User: The target is an iron-sulfur cluster biosynthesis family protein from Amphibacillus.

Target sequence: MKLIIDSQATARLKSYQTEAKPYLLLYFDSSGCQCTVTGTPTLRFTAKVEKSYHIVEQANFCVYISDFDQMFFEDVVELKDLAYGFKLTSPSGLLNPMIPNQHLLNENEKVVKANEKI

Starting binder: SYFVWRVANTARNSLLVLKRLKAAGPSEFSRFMIRVIRETVVELERDVEEIEEGGIQEEDEEAAEEDRRMLEQAKERIRETKYLLNN

The two are predicted to dock like this:
């Protein structure tokens, strides 16, 4: 499996990357519901590489995908830069029309990471 | 529009997963997911009918053309998914 990232998207992702969350995770967002086909292919930075993760070929980043989520992706996917986010495409068409910049800046993760108090 | 895209994307997910389930062979998981896909196809057909009844509402011609293209993709994907569910 391979992820193509254009040069503008690469530069912006590099500017969002942190030492705390250096890895990219390609995943199927079903709002926490496993075993459904209603969901959205997307991307985020992550701190941990789980044992079940597979390597996604990429020249500029360490990119991973879970064993389960692979079923929702074709062998090649492409990420393109947009003004307010990123566009994810594949040979079958549009996978995600816009991944918001906030999704990659960890602002939504700060809300999700309320338990960081420990 | 976002709704037309969601219908086309859900149809894509259904078709891709079904192809992989059939290649992997029968299992408890594959039987469960095939049931989920059957139910999803019913919902997708209803959504397509709703879009066709209401028509493409985008005033920008480029956006309207994209919606028409995505709707045709959704219909093709639903058709193929139903074929694989029955064969």
């Amino acid at each position: 499996m391979k992820l193509i990232i254009d040069s503008q998207a690469t530069a912006r992702l590099k500017s969002y990357q942190t030492e705390a969350k250096p890895y990219l995770l390609l995943y199927f967002d079903s709002s926490g519901c496993q075993c459904t086909v209603t969901g959205t292919p997307t991307l985020r930075f992550t701190a941990k590489v789980e044992k079940s993760y597979h390597i996604v070929e990429q020249a500029n980043f360490c990119v991973y995908i879970s064993d389960f989520d692979q079923m929702f992706f074709e062998d090649v996917v492409e990420l393109k830069d947009l003004a307010y986010g990123f566009k994810l495409t594949s040979p079958s068409g549009l996978l995600n029309p816009m991944i918001p910049n906030q999704h990659l800046l960890n602002e939504n993760e700060k809300v999700v990471k309320a338990n960081e108090k420990i | 529009s976002y709704f037309v895209w969601r219908v086309a994307n859900t149809a894509r997910n259904s078709l891709l997963v079904l192809k992989r389930l059939k290649a992997a062979g029968p299992s408890e998981f594959s039987r469960f997911m095939i049931r989920v896909i059957r139910e999803t196809v019913v919902e997708l057909e209803r959504d397509v009918e709703e879009i066709e009844e209401g028509g493409i509402q985008e005033e920008d011609e480029e956006a309207a053309e994209e919606d028409r293209r995505m709707l045709e993709q959704a219909k093709e994907r639903i058709r193929e998914t139903k074929y694989l569910l029955n064969n």

Advisor: All structures and effects on binding here are computed predictions, with nothing measured.

User: The first trial pairs R12M with V17A. What happens?

Advisor: Binder Arg12 forms a salt bridge with target Glu74, hydrogen-bonds to Ser92 and the Phe72 backbone, and touches Leu95. Binder Val17 rests against target Val37, Met71 and Phe72. The modelled interaction gets much weaker. Methionine keeps only the Leu95 contact, and alanine misses Val37. Losing arginine's polar bonds probably matters, though either substitution could contribute.

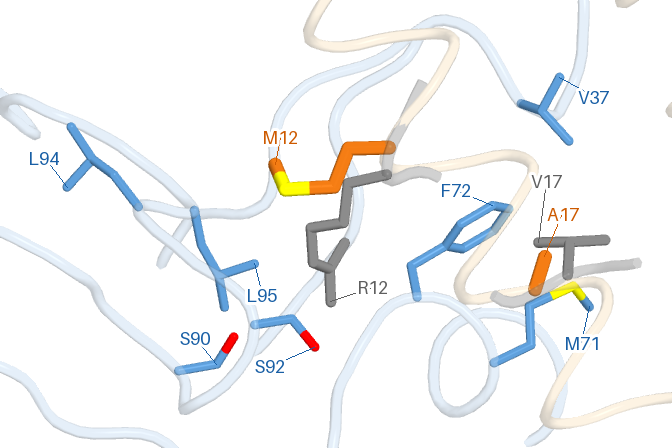
R12M and V17A near target Val37, Phe72 and Ser92, with old side chains gray, new ones orange and target residues blue. Here and below, any dashes link polar atoms that lie close in one sampled model; some don't hold up in repeat predictions, and the text doesn't count them.

User: What about S14T with R20K?

Advisor: Binder Ser14 grazes target Val37, while binder Arg20 lies against target Met71 and hydrogen-bonds to the backbones of Gln70, Met71 and Phe73. The pair is expected to hurt. Threonine remains marginal, lysine drops the Met71 bond, and binder Trp5 loses target Leu95. This trial alone cannot apportion the cost.

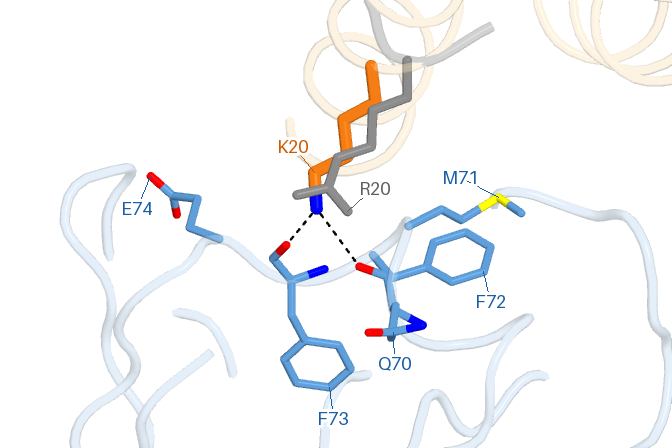
R20K beside target Gln70, Met71 and Phe73.

User: And R12M with F29Y?

Advisor: Binder Arg12 holds its polar network around target Glu74, and binder Phe29 meets target Phe68 and Met71. This is predicted to be severely damaging. The binder cannot be placed reliably, so its new contacts are unknown, but the recurrence of R12M casts suspicion on removing arginine.

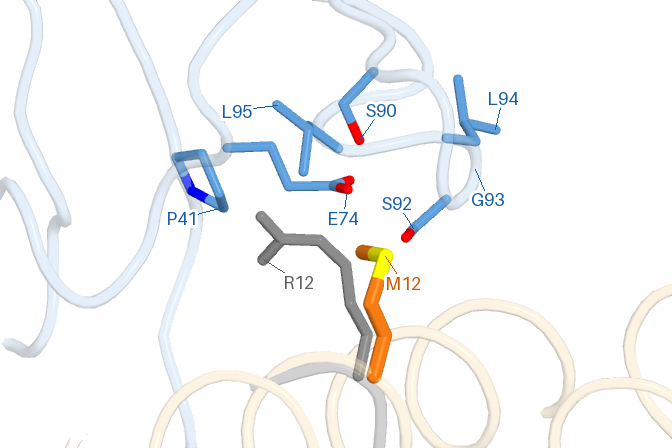
R12M near target Glu74, Ser92 and Leu95.

User: How do L16P and F32H fare?

Advisor: Binder Leu16 sits against target Phe72 and Phe73, and binder Phe32 against target Cys35. The combination is computed to be unfavorable. Proline only brushes target Met71, histidine finds no stable partner, and binder Arg12 loses its polar bonds. Proline may distort the first helix, although its effect is not isolated.

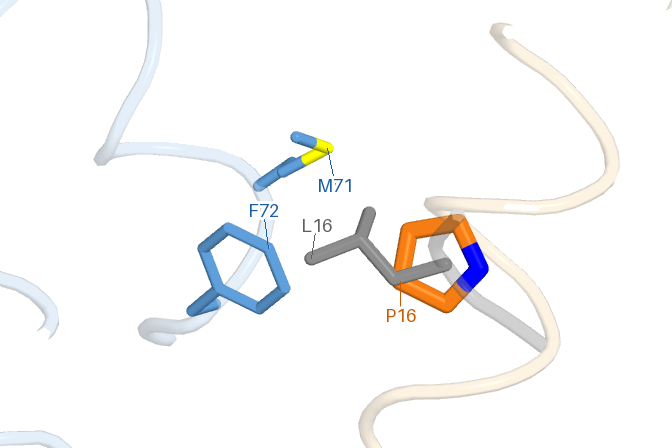
L16P near target Met71 and Phe72, with the old binder overlaid on the new pose.

User: What do V36F and I37Y do?

Advisor: On the binder's second helix, Val36 skims target Cys35, Thr36 and Val37, and binder Ile37 just reaches that same valine. The substitutions are predicted to impair binding greatly. No dependable arrangement emerges, perhaps because there is too little room for both rings.

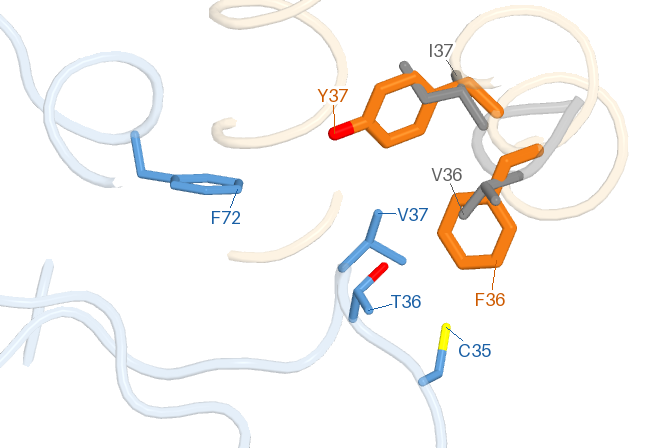
V36F and I37Y near target Cys35, Thr36 and Val37.

User: What about R20K alone?

Advisor: Binder Arg20 bonds to the target backbone at Gln70, Met71 and Phe73. Lysine is predicted to be tolerated, leaving the parent in place. Also long and positive, it retains the Gln70 and Phe73 bonds, which apparently suffice. The earlier cost therefore seems to come from S14T or the pairing.

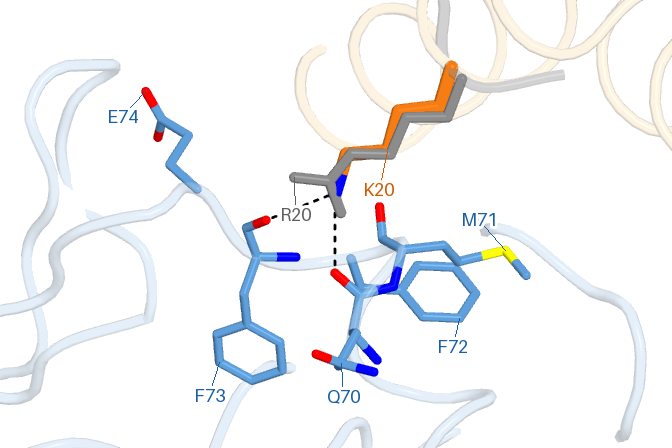
R20K alongside target Gln70, Met71 and Phe73.

User: And M33L with T40V?

Advisor: Binder Met33 touches target Thr36, and binder Thr40 touches target Val37. The modelled interaction weakens. Leucine contacts target Cys35 instead, valine keeps Val37, and binder Thr10 gains target Thr38. These contacts offer no clear explanation.

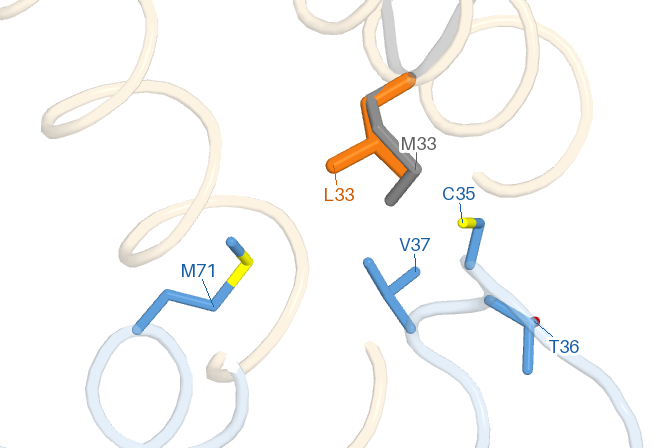
M33L near target Cys35 and Thr36.

User: What does T10I do?

Advisor: Binder Thr10, on the first helix, hardly reaches target Val37 and Thr38. Isoleucine is expected to help, and it joins the parent. It settles against Thr38, whose backbone gains a hydrogen bond from binder Arg6. The larger nonpolar side chain may fit this loop more snugly.

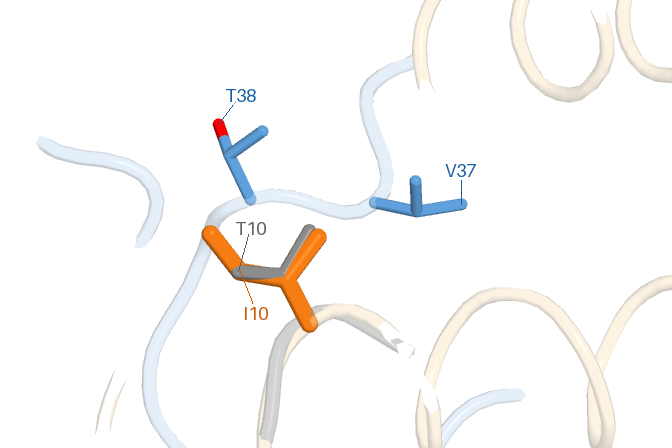
T10I beside target Val37 and Thr38.

User: How does F29L compare with that parent?

Advisor: Binder Phe29 leans on target Phe68 and Met71. Predicted binding is about the same, and the substitution is not kept. Leucine makes no lasting contact, and binder Val17 loses target Val37, suggesting that these contacts are dispensable.

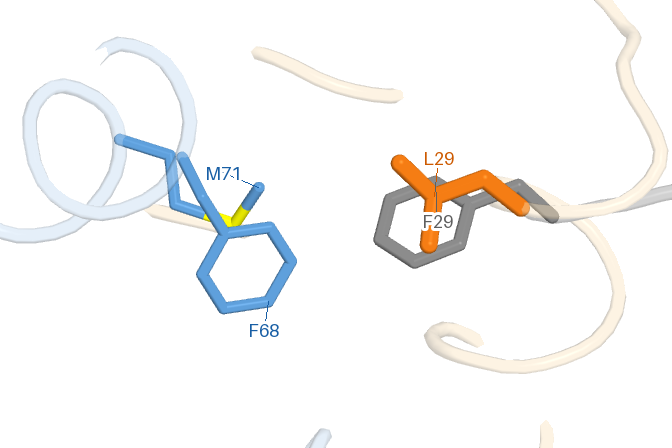
F29L near target Phe68 and Met71.

User: What about S14W?

Advisor: Binder Ser14 lies at the edge of target Val37. Tryptophan is computed to be highly unfavorable. The binder's placement becomes uncertain, plausibly because this position has room only for something small.

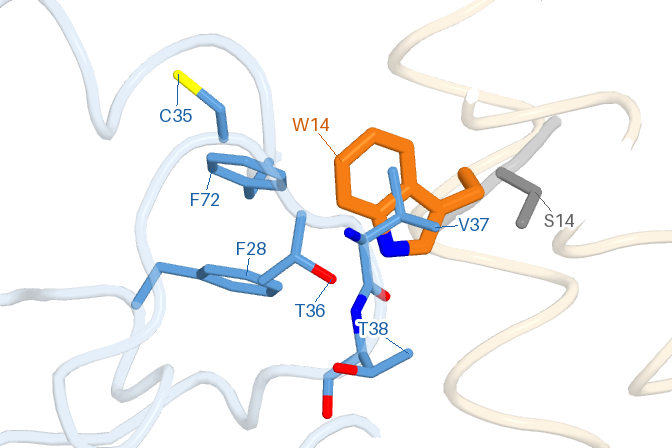
S14W near target Val37, with the variant overlaid on the earlier design's pose.

User: And N13W?

Advisor: Binder Asn13 nestles against target Phe28 and Val37, hydrogen-bonding to the Val37 and Gly39 backbones. The substitution is expected to hurt badly. No trustworthy complex results. Tryptophan probably crowds the site and cannot reproduce the small amide's bonds.

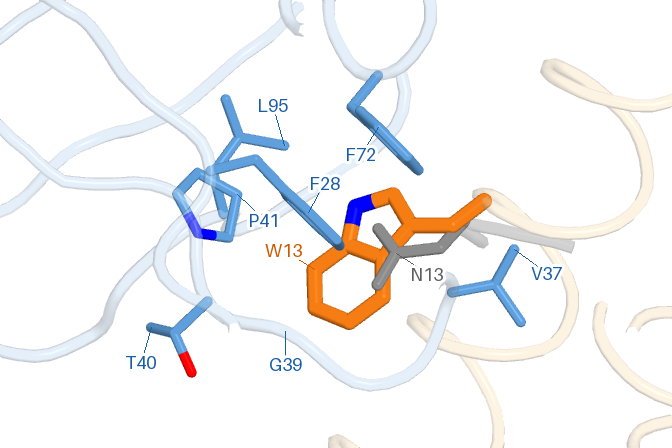
N13W among target Phe28, Val37 and Gly39.

User: What comes of R6K with E80I?

Advisor: Binder Arg6 bonds to the backbone of target Thr38, while Glu80, on the binder's third helix, has no regular target partner. The pair is predicted to improve binding, and both carry forward. Lysine keeps the bond and adds one to target Thr40, while isoleucine stays unengaged. The added bond is a plausible reason, but E80I could contribute indirectly.

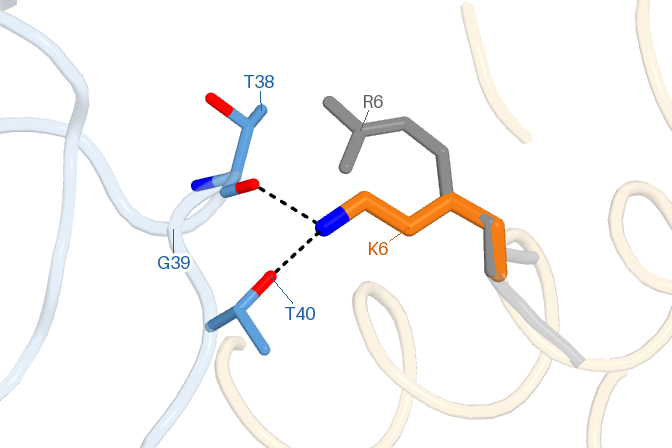
R6K beside target Thr38 and Thr40.

User: How does M33F do?

Advisor: In this parent, binder Met33 touches target Cys35. The modelled interaction holds level, so methionine stays. Phenylalanine spreads across target Cys35, Thr36, Val37, Met71 and Phe72, so broader contact need not bring a predicted gain.

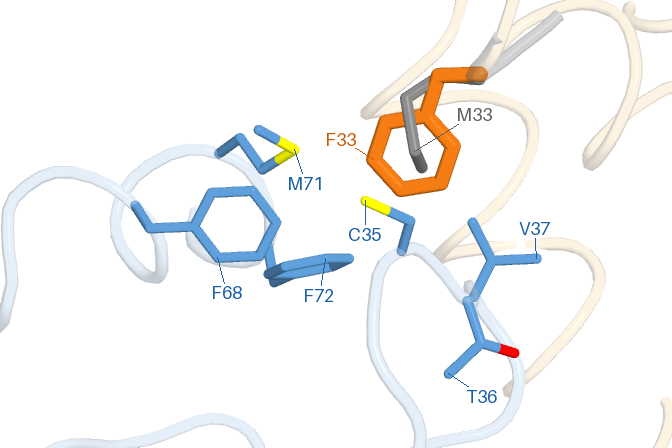
M33F near target Cys35, Val37, Met71 and Phe72.

User: And L16F?

Advisor: Binder Leu16 fits against target Phe72 and Phe73. Phenylalanine is predicted to be very damaging. It keeps both contacts and reaches target Glu74, while binder Arg12 loses its close packing with target Ser92. The ring might disturb the arginine's site, but the contacts hardly explain so large an effect.

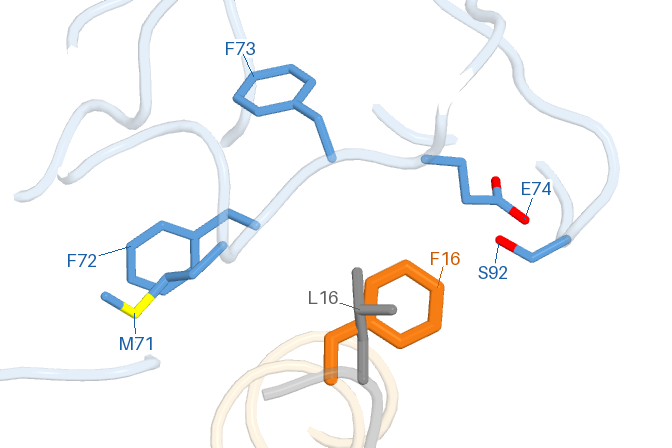
L16F beside target Phe72, Phe73 and Glu74.

User: What about N9L with F29L?

Advisor: Binder Asn9 currently bonds to the backbone of target Leu95, and binder Phe29 contacts target Phe68 and Met71. The modelled interaction gets stronger, and both enter the parent. Binder Leu9 tucks against target Thr40, Pro41 and Leu95, while binder Leu29 only grazes its neighbors. Since F29L alone is neutral in an earlier parent, hydrophobic packing at position 9 is the likelier cause.

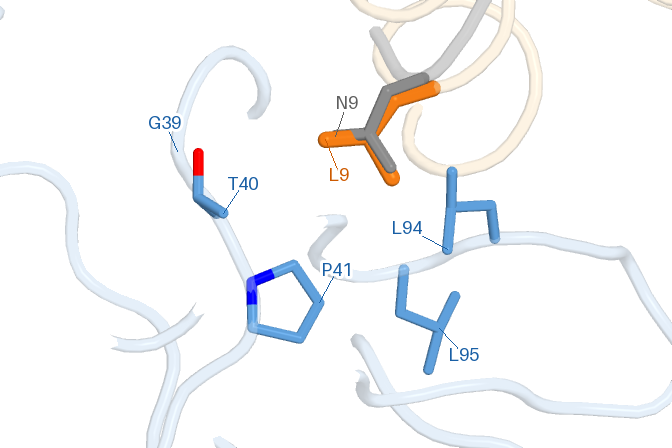
N9L among target Thr40, Pro41 and Leu95.

User: What happens with I10E and R12N?

Advisor: Binder Ile10 touches target Thr38, and binder Arg12 links target Phe72, Glu74, Ser92 and Leu95. Together the substitutions are predicted to impair binding sharply. Glutamate still meets Thr38, but asparagine scarcely reaches Ser92, and binder Asn13 loses its bond to target Gly39. Asparagine presumably lacks the necessary length and charge, though glutamate may share the blame.

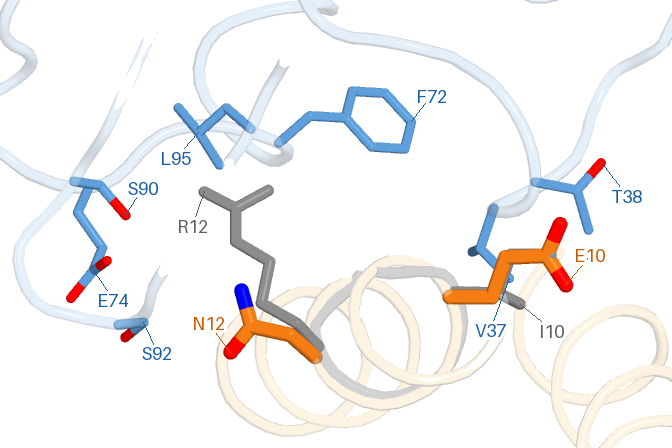
R12N and I10E near target Thr38, Glu74 and Ser92.

User: And I10T with R20K?

Advisor: Binder Ile10 rests on target Thr38, and binder Arg20 bonds to the target backbone around Met71. The pair is computed to be neutral and is not adopted. Lysine again gives up the Met71 bond, while threonine now sits against Thr38, so isoleucine may matter less in this parent.

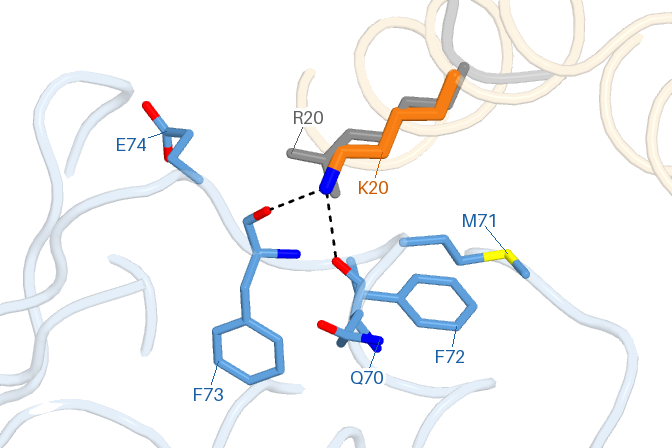
R20K near target Gln70, Met71 and Phe73.

User: What does F32T do?

Advisor: Binder Phe32 has no persistent target contact in this parent. Threonine is predicted to be tolerated, and the parent stands. Both it and binder Val36 pick up target Cys35, a contact that seems to add little.

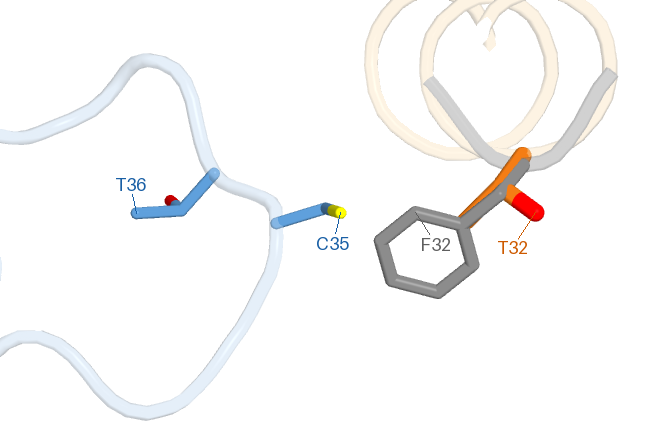
F32T beside target Cys35 and Thr36.

User: How about L9Y?

Advisor: Binder Leu9 sits among target Thr40, Pro41 and Leu95. The modelled interaction becomes far weaker. Tyrosine keeps Pro41 and bonds to the target's Phe72 backbone, but the binder shifts, its Lys6 loses the bond to target Thr38, and its Arg12 changes backbone partners. The ring is probably too long for this niche.

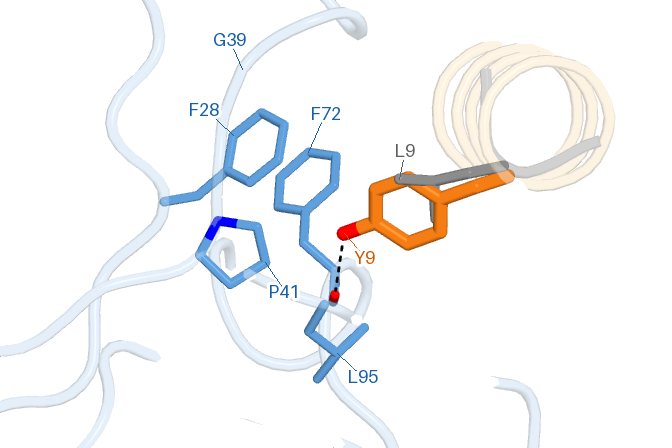
L9Y near target Pro41, Phe72 and Leu95, with the old binder overlaid on the new pose.

User: Which design is best overall, and what does this target want?

Advisor: The best carries R6K, N9L, T10I, F29L and E80I. It is predicted to bind far better than the start, with a confidently modelled interface.

Final sequence: SYFVWKVALIARNSLLVLKRLKAAGPSELSRFMIRVIRETVVELERDVEEIEEGGIQEEDEEAAEEDRRMLEQAKERIRITKYLLNN

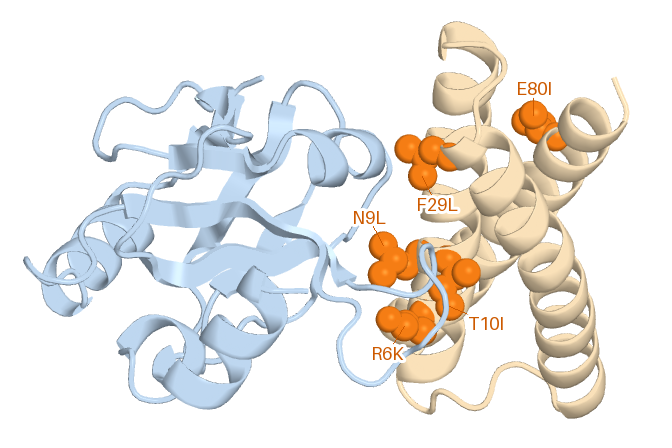
The final complex, with the target pale blue, the binder pale orange and side chains that differ from the start as orange spheres.

The predictions favor an interface carried by the binder's first helix. Its polar anchors appear to be the long, positive Arg12, reaching target Glu74, Ser92 and Phe72, and the compact Asn13, bonding to the target backbone at Val37 and Gly39. Lysine suits binder position 6, and either arginine or lysine serves at 20.

Around these, the predictions favor medium-sized aliphatic side chains: leucine at 9 against target Pro41 and Leu95, leucine at 16 against target Phe72 and Phe73, and, less strictly, isoleucine at 10. Binder Trp5, Val17, Thr40 and Arg77 also make contact, but no trial isolates them. Binder positions 29, 32 and 33 each tolerate a substitution without gain.

The predictions disfavor replacing binder Arg12, tyrosine at 9, tryptophan at 13 or 14, phenylalanine or probably proline at 16, and paired aromatic rings at 36 and 37.